# Redesigning a minibinder for 2,3-diketo-5-methylthio-1-phosphopentane phosphatase

The target is 2,3-diketo-5-methylthio-1-phosphopentane phosphatase from Eubacteriales Family XII. Incertae Sedis, possibly a single domain of it.

Target sequence: MKKLFVSDFDGTATALDFYKIVLNKIGDEGWTYVREHRKTGKVDYHFLNKIFGWHQLTDSEYESLIGTIELDGHLRALLTYLSDQQIDFKFVSAGFDRYIQDVLKKEGYEHVDVITNPGFFEEGIMRMAPNVQSPFYSDVFGIDKGEVMRSFKKEYDRIYFAGDTEPDLSAALEADVIFAKGELIELVKQAGKDCIEFETYEEVVDHLKRGV

The starting design is a helical minibinder of 93 residues: QKNISYEELLAILNKAQKREFVSKYLDFLDEFPARIFKRNLEEIDAEGEDEDETEEERLRRANADFTEERLAELRREAQAFLNEFYEYVQAQQ

A model of the two together, with the target as the first chain:
Amino acid sequence: MKKLFVSDFDGTATALDFYKIVLNKIGDEGWTYVREHRKTGKVDYHFLNKIFGWHQLTDSEYESLIGTIELDGHLRALLTYLSDQQIDFKFVSAGFDRYIQDVLKKEGYEHVDVITNPGFFEEGIMRMAPNVQSPFYSDVFGIDKGEVMRSFKKEYDRIYFAGDTEPDLSAALEADVIFAKGELIELVKQAGKDCIEFETYEEVVDHLKRGV
Amino acid sequence: QKNISYEELLAILNKAQKREFVSKYLDFLDEFPARIFKRNLEEIDAEGEDEDETEEERLRRANADFTEERLAELRREAQAFLNEFYEYVQAQQ
Repeated sequence: MKKLFVSDFDGTATALDFYKIVLNKIGDEGWTYVREHRKTGKVDYHFLNKIFGWHQLTDSEYESLIGTIELDGHLRALLTYLSDQQIDFKFVSAGFDRYIQDVLKKEGYEHVDVITNPGFFEEGIMRMAPNVQSPFYSDVFGIDKGEVMRSFKKEYDRIYFAGDTEPDLSAALEADVIFAKGELIELVKQAGKDCIEFETYEEVVDHLKRGV
Repeated sequence: QKNISYEELLAILNKAQKREFVSKYLDFLDEFPARIFKRNLEEIDAEGEDEDETEEERLRRANADFTEERLAELRREAQAFLNEFYEYVQAQQ
């Protein structure tokens, strides 16, 4: 039996979505842009790119920004337990690889598999650049997590999913076992599925040890 | 050469070429939905005036998610972009 644990990154493995961290750095004018855009605009990766590219950052400012992202302190325990149980692990994210890889690298997780959008930090500008040719391309946030999960079902016999918000719902519904926090808890219930509620990866490990 | 993939193209670009690619590719990615939005507005306006529809509702309709047909159109144009950029880069050799 081949098993996979899939986790969302922002808001699941981290306390706060990266685009919100960037908005907080921008301040009031960034939040005004969000409010005005939401009236008629599509909330998609083009919208997110306005936020990511708002300020030109020095290398030091970028490193400081990445440094504010805190991974769940129990990620290593989760990865160790999954490895001991011969369960593969992957992040699947609607963010972009450059910042995710930089966060993982600074914490010693550079070899963890990540499926996400291509992205860049060039000339002081963060840019998300989705691969339209990908079979997983989405015109919303660049990657369709549900399609990614469906592709894993061709290879794996049992799939766990951990997530936190509405973009995770399509992926959660493809999993055999759903770990949910935040907004995702109610969305999964409304879709007629059960989930295991959690706040940190410590609780995920505890549940896995009890035989889920 | 027929169709270069996104990954294959990025793997052969130097740093300056990668910056140029990202800039032009994002312009392409922004321009396509702008064309679709404009087309949708023209179609909505051709339906005639709806007294109950606000300007905000009209604009939200024009910003609807892409159909499968629109996604296929986008993918064809993106492939043409990738191929043309590859040829452009090769011409610099």

The site spans two stretches of the target. One, from K39 to N49, is helix and loop. The other, from P118 to V140, is strand and loop, and offers the nonpolar side chains of F120, A129, V132 and Y137.

All structures and binding outcomes here are computed, not measured. Each variant is built on the best design so far and compared with it.

## V22T, L29A and L82T

In the binder's helix 2, V22 rests against target F120 and R127, and L29 against target Y45. L82, in helix 4, grazes target Q133. Should these mutations be made, recognition of the target is predicted to deteriorate sharply.

No reliable binding pose emerges. All three make a side chain smaller or more polar, so lost nonpolar contact is a plausible cause.

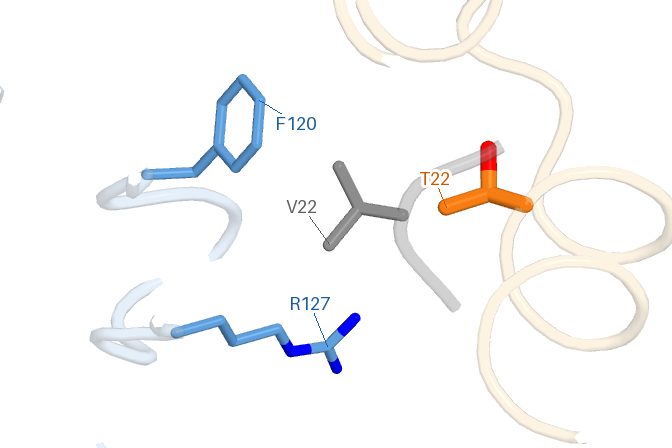
V22T beside target F120 and R127, with the old side chain gray, the new one orange and target residues blue. Dashes in these pictures mark polar contacts in a single prediction; only those that persist from model to model count as bonds in the text.

## K15R, R19F and L74N

Binder K15 brushes target E122, R19 forms a salt bridge with target E123, and L74 lies against target V132 and Y137. This variant's predicted binding is far weaker than that of the best design so far.

Its placement is uncertain. Phenylalanine cannot form a salt bridge, and asparagine brings a polar amide to a nonpolar patch; either could be costly.

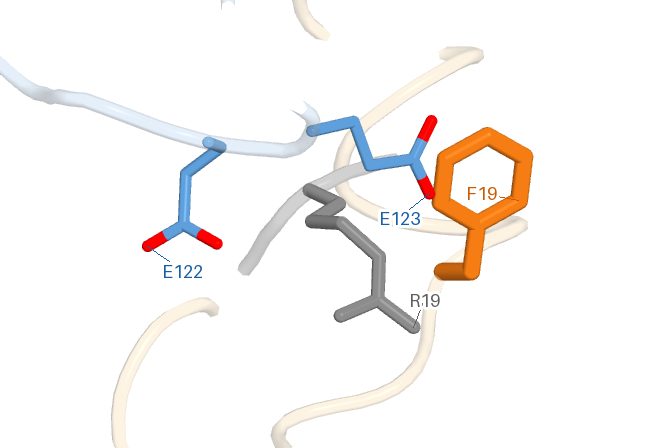
R19F with target E122 and E123.

## L29F and L74M

Both mutations stay hydrophobic, replacing the binder leucines that meet target Y45 (L29) and target V132 and Y137 (L74). Modelled binding is severely impaired.

M74 keeps the old partners, and F29 reaches target H46, P130 and V132 as well as Y45. However, hydrogen bonds disappear from binder Y25 to the target's V132 backbone and from binder D30 to target H46. The extra bulk may disturb its neighbours: more contact need not mean a better fit.

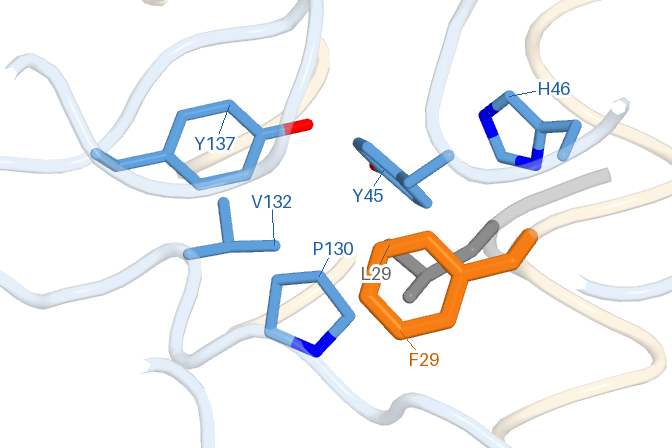
L29F among target Y45, H46, P130, V132 and Y137.

## Y6E and N63L

Y6, in the binder's helix 1, lies against target P118 and N131 and hydrogen-bonds to the A129 backbone. N63, in helix 3, bonds to the backbone of target T40. Computationally, the variant binds much less favorably than the best design so far.

No dependable complex is found. Glutamate lacks the ring's broad surface and leucine's side chain cannot hydrogen-bond, so two separate anchors may be weakened.

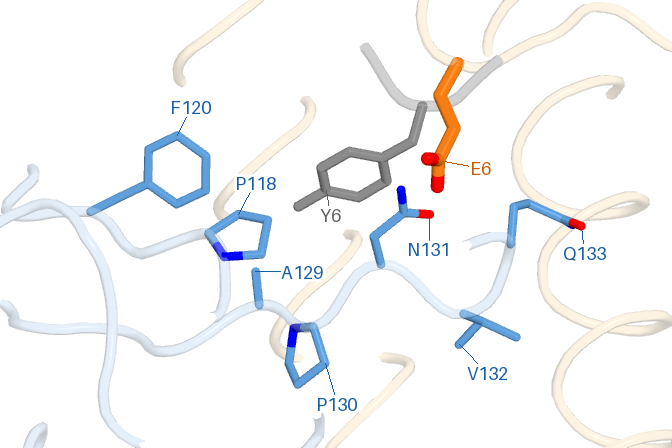
Y6E near target P118, A129 and N131.

## L10E and K18V

Binder L10 and K18 both lean on target F120. With these mutations included, the binder is expected to fall far short of the best design so far.

The pose is unresolved. Lysine's long hydrocarbon stem can cover an aromatic ring that valine may not reach, while glutamate puts a charge beside that ring.

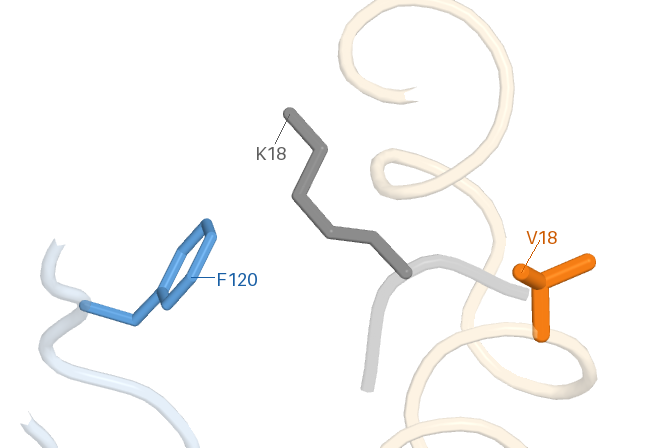
K18V beside target F120.

## K15Q, Y25I and R75F

Binder K15 skims target E122. Y25 contacts target A129 and hydrogen-bonds to the backbone of P130 and V132, while R75, in helix 4, bonds to the backbone of target V132 and S134. Calculations indicate that these mutations strongly disfavor complex formation.

The model cannot place the binder with confidence. Neither isoleucine nor phenylalanine has a side-chain donor, which probably leaves this target loop without its polar partners.

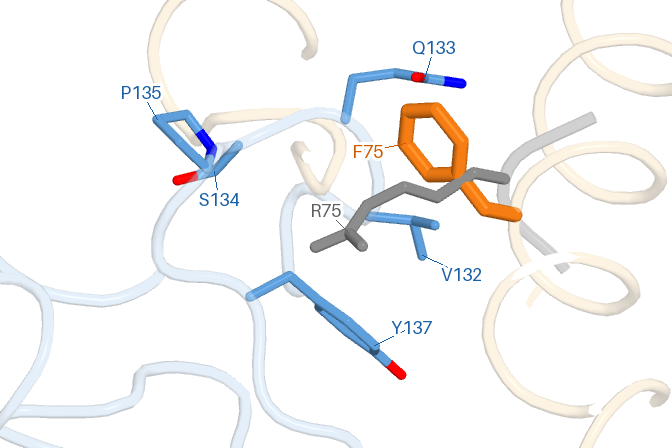
R75F along target V132, Q133 and S134.

## L26V and R75W

Binder L26 sits against target R127 and A129, and R75 holds the backbone of the target's V132–S134 loop. Should both be replaced, predicted recognition drops steeply.

No convincing pose results. Valine has a shorter reach than leucine, and the rigid tryptophan is unlikely to reproduce arginine's several hydrogen bonds.

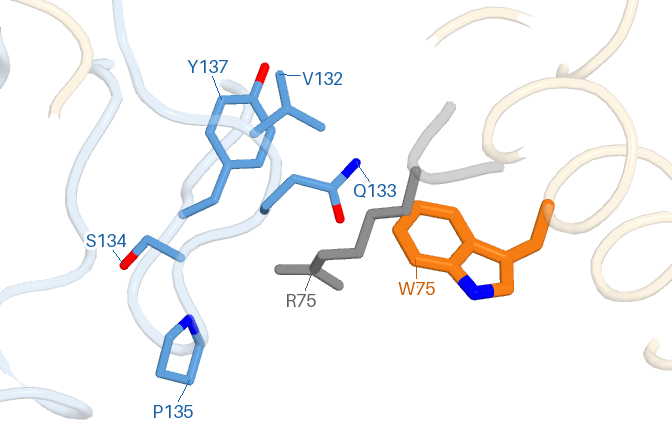
R75W along target V132, Q133 and S134.

## V22P and E56L

Binder V22 contacts target F120 and R127, while E56, in helix 3, only grazes target K39 and T40. The variant's computed binding is much weaker than that of the best design so far.

The complex is poorly defined. Proline lacks the backbone NH a helix needs and may distort helix 2, although E56L could also contribute.

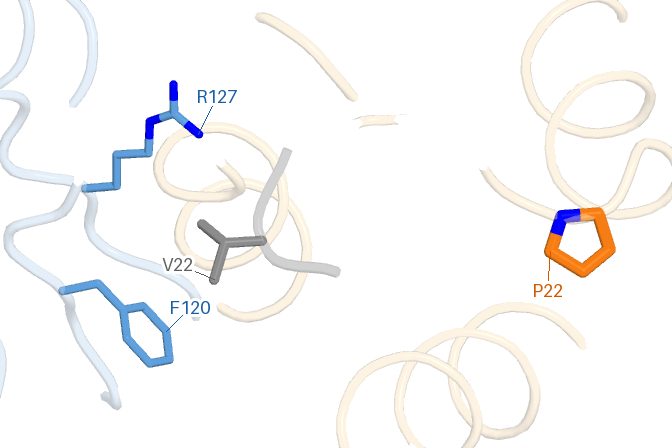
V22P beside target F120 and R127.

## P33S and R75S

Binder P33, in helix 2, touches target H46, and R75 bonds to the backbone of target V132 and S134. Predicted binding is heavily impaired.

There is no trustworthy pose to inspect. Serine can donate a hydrogen bond but is probably too short to stand in for R75. The effect of P33S cannot be separated out.

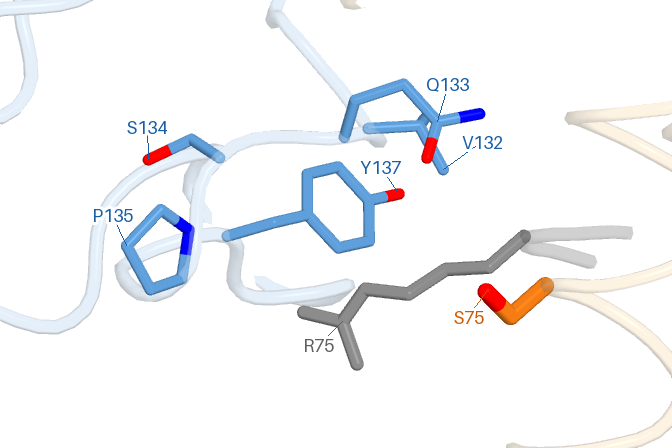
R75S near target V132, Q133 and S134.

## K15E, R19K and L29Y

Binder K15 lies near target E122, R19 pairs with target E123, and L29 meets target Y45. In the calculations, this variant compares very unfavorably with the best design so far.

Its docking is uncertain. E15 could repel the target's glutamates, lysine keeps arginine's charge but not its geometry, and tyrosine may crowd position 29.

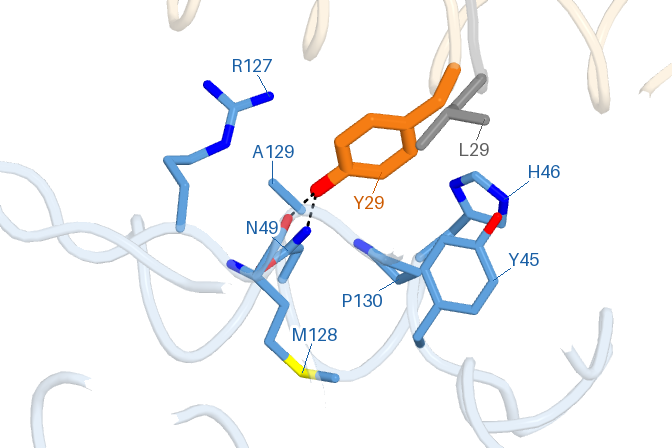
L29Y among target Y45, H46, N49 and P130.

## L59K and Q79N

L59, in the binder's helix 3, rests on target T40, and Q79, in helix 4, brushes target Q133. With both mutations, the binder is predicted to underperform the best design so far by a wide margin.

No settled pose appears. A new positive charge near the target's K39 and K42 may be unwelcome, but the modest original contacts hardly explain so large a loss.

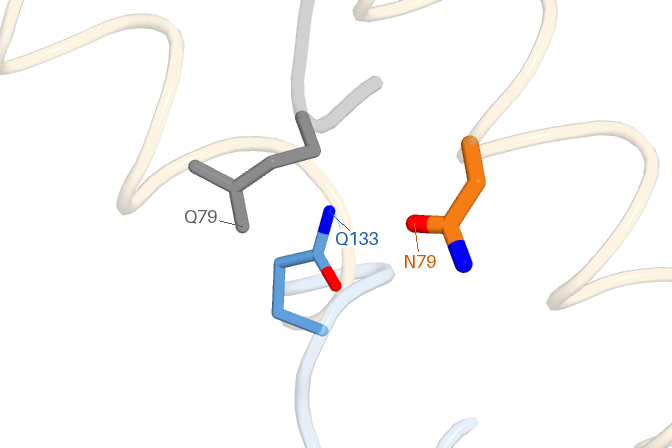
Q79N beside target Q133.

## N63R, A64Q and L82F

Binder N63 hydrogen-bonds to the backbone of target T40. A64, in the following loop, grazes target K42, and L82 grazes target Q133. Calculations indicate that these mutations favor complex formation, and all three are carried forward.

F82 now lies against target Q133, plausibly because its ring offers more surface. R63 and Q64 make no lasting target contact, and binder R75 and A78 lose their close packing with target V132. The contacts therefore explain the gain poorly, and no single mutation can be credited.

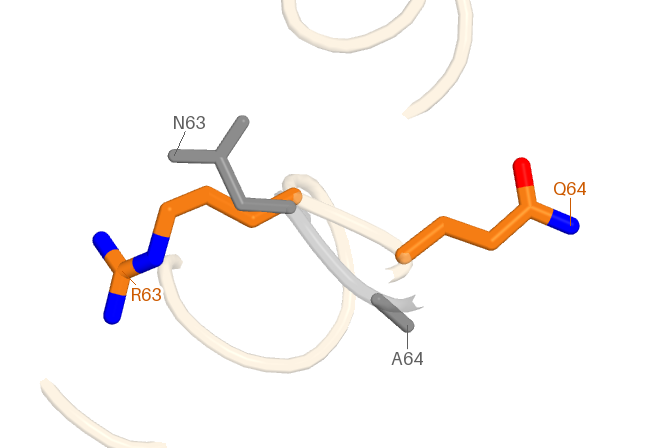
N63R and A64Q, with no target residue near enough to be drawn.

## D30N, A78L and F82E

In the updated binder, D30 contacts target H46, A78 skims target V132 and F82 rests on target Q133. Should these mutations be made, recognition is expected to worsen greatly.

The binder finds no reliable placement. Losing the ring at 82, losing the charge at 30 or crowding at 78 could each be responsible.

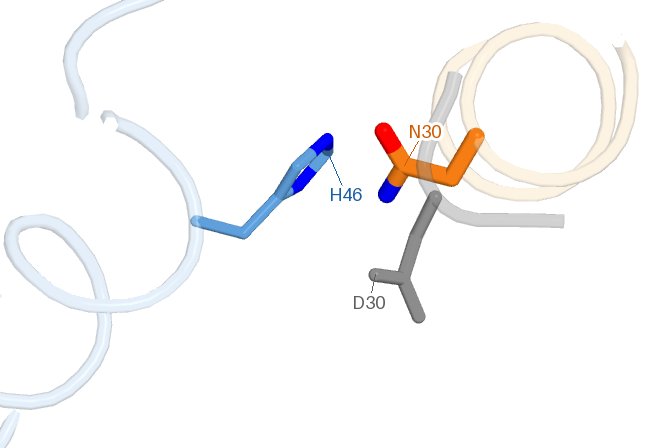
D30N beside target H46.

## Y6I and F66L

Binder Y6 contacts target P118 and N131 and hydrogen-bonds to A129 and Q133. F66, in a binder loop, lies against target Y137 and D139. This variant's modelled binding is far weaker than that of the best design so far.

I6 retains only N131, L66 keeps D139 but loses Y137, and binder L29 leaves target Y45. New contacts, including a salt bridge from binder D65 to target K42, evidently do not compensate. Hydrophobicity alone seems a poor substitute for these aromatic side chains.

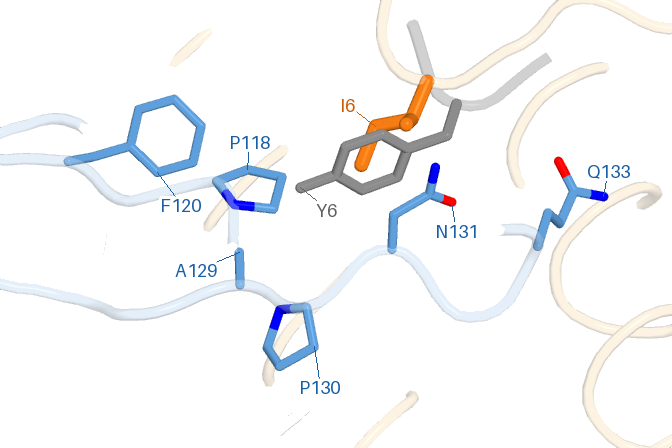
Y6I near target P118, A129, N131 and Q133.

## Y6E, R19L and L29T

Binder Y6 sits by target P118 and N131, R19 pairs with target E123, and L29 meets target Y45. Computed binding is drastically impaired.

No credible pose remains. An aromatic ring, a salt bridge and a nonpolar side chain are replaced together, so the damage may be shared.

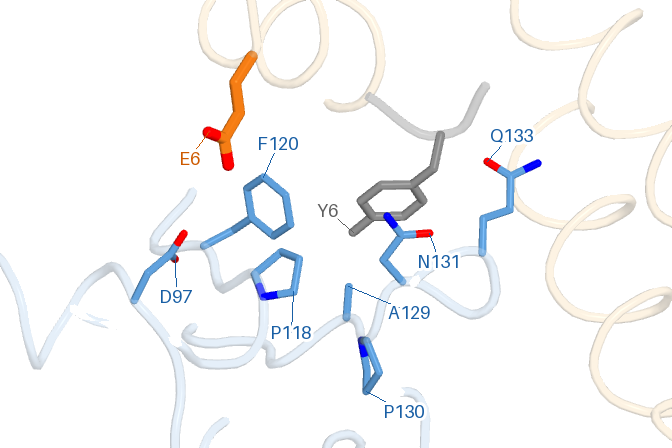
Y6E near target P118, F120, A129 and N131.

## D30E and R75E

Binder D30 touches target H46, and R75 bonds to the backbone of target V132 and S134. Computationally, the variant binds far less well than the best design so far.

The pose shifts. E30 only brushes target H46 and K50, E75 only Q133, and binder Y25 loses its packing with target A129. Glutamate cannot donate hydrogen bonds to backbone carbonyls, making R75E the likelier cause.

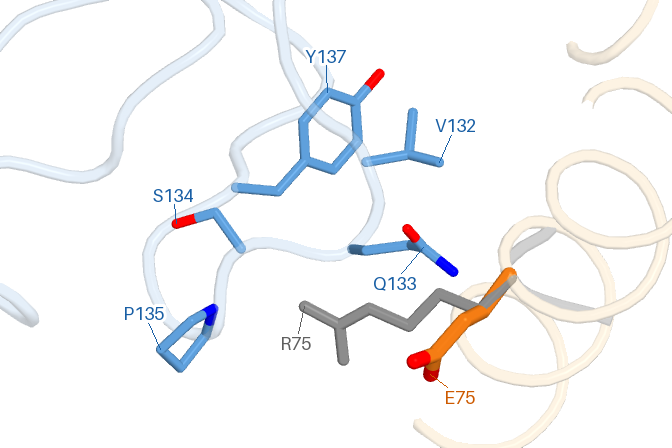
R75E along target V132, Q133 and S134.

## D30E and P33R

Binder D30 touches target H46, while P33 has no persistent target contact in the current design. With both mutations, the binder is predicted to outbind the best design so far, and both are kept.

E30 and R33 both contact target H46, and R33 forms a salt bridge with target D44. Binder R63 now lies against target G41 and K42, and binder D65 pairs with K42. Arginine's reach and charge plausibly suit D44, though neither mutation is tested alone. D30E's presence here also strengthens the suspicion against R75E.

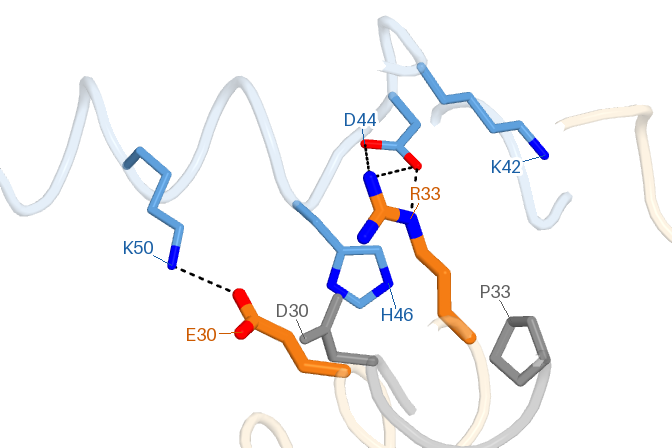
D30E and P33R with target K42, D44, H46 and K50.

## What this target wants from a binder

The best design overall carries D30E, P33R, N63R, A64Q and L82F. It has a confidently modelled interface and is predicted to bind far better than the starting design.

Final sequence: QKNISYEELLAILNKAQKREFVSKYLDFLEEFRARIFKRNLEEIDAEGEDEDETEEERLRRARQDFTEERLAELRREAQAFFNEFYEYVQAQQ

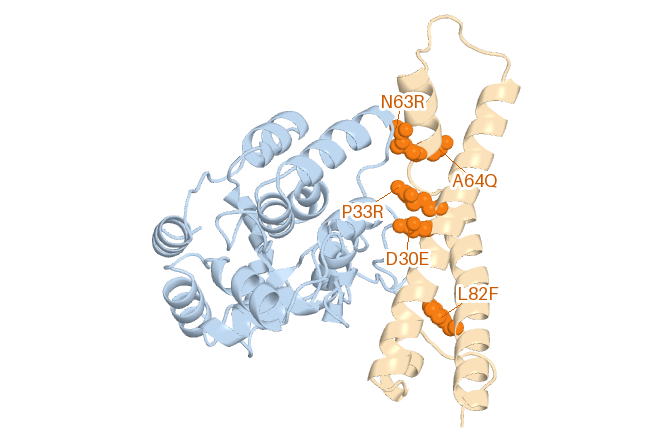
The final complex, with the target pale blue, the binder pale orange and side chains that differ from the start as orange spheres.

Because mutations always come in groups, the preferences at each position are inferences. The predictions favor keeping the binder's nonpolar contacts: L10, V22 and the stem of K18 around target F120, L26 at target R127 and A129, L29 at target Y45, and L74 at target V132 and Y137. Fit seems to matter, since every variant with a smaller or larger residue at 29 fares much worse.

They also favor binder side chains that hydrogen-bond to the target's backbone: Y6 to A129, Y25 to P130 and V132, R75 to V132 and S134, and, in the final model, R63 to T40. Binder R19, R33 and D65 complement the charges of target E123, D44 and K42, respectively. Binder E30 meets target H46, L59 meets T40, and the aromatic F66 and F82 meet D139 and Q133.

The predictions argue against replacing Y6, R19 or R75, adding polar groups to the nonpolar contacts, or putting proline at 22. The gains come from sets of mutations at lightly engaged positions, with the main anchors left in place.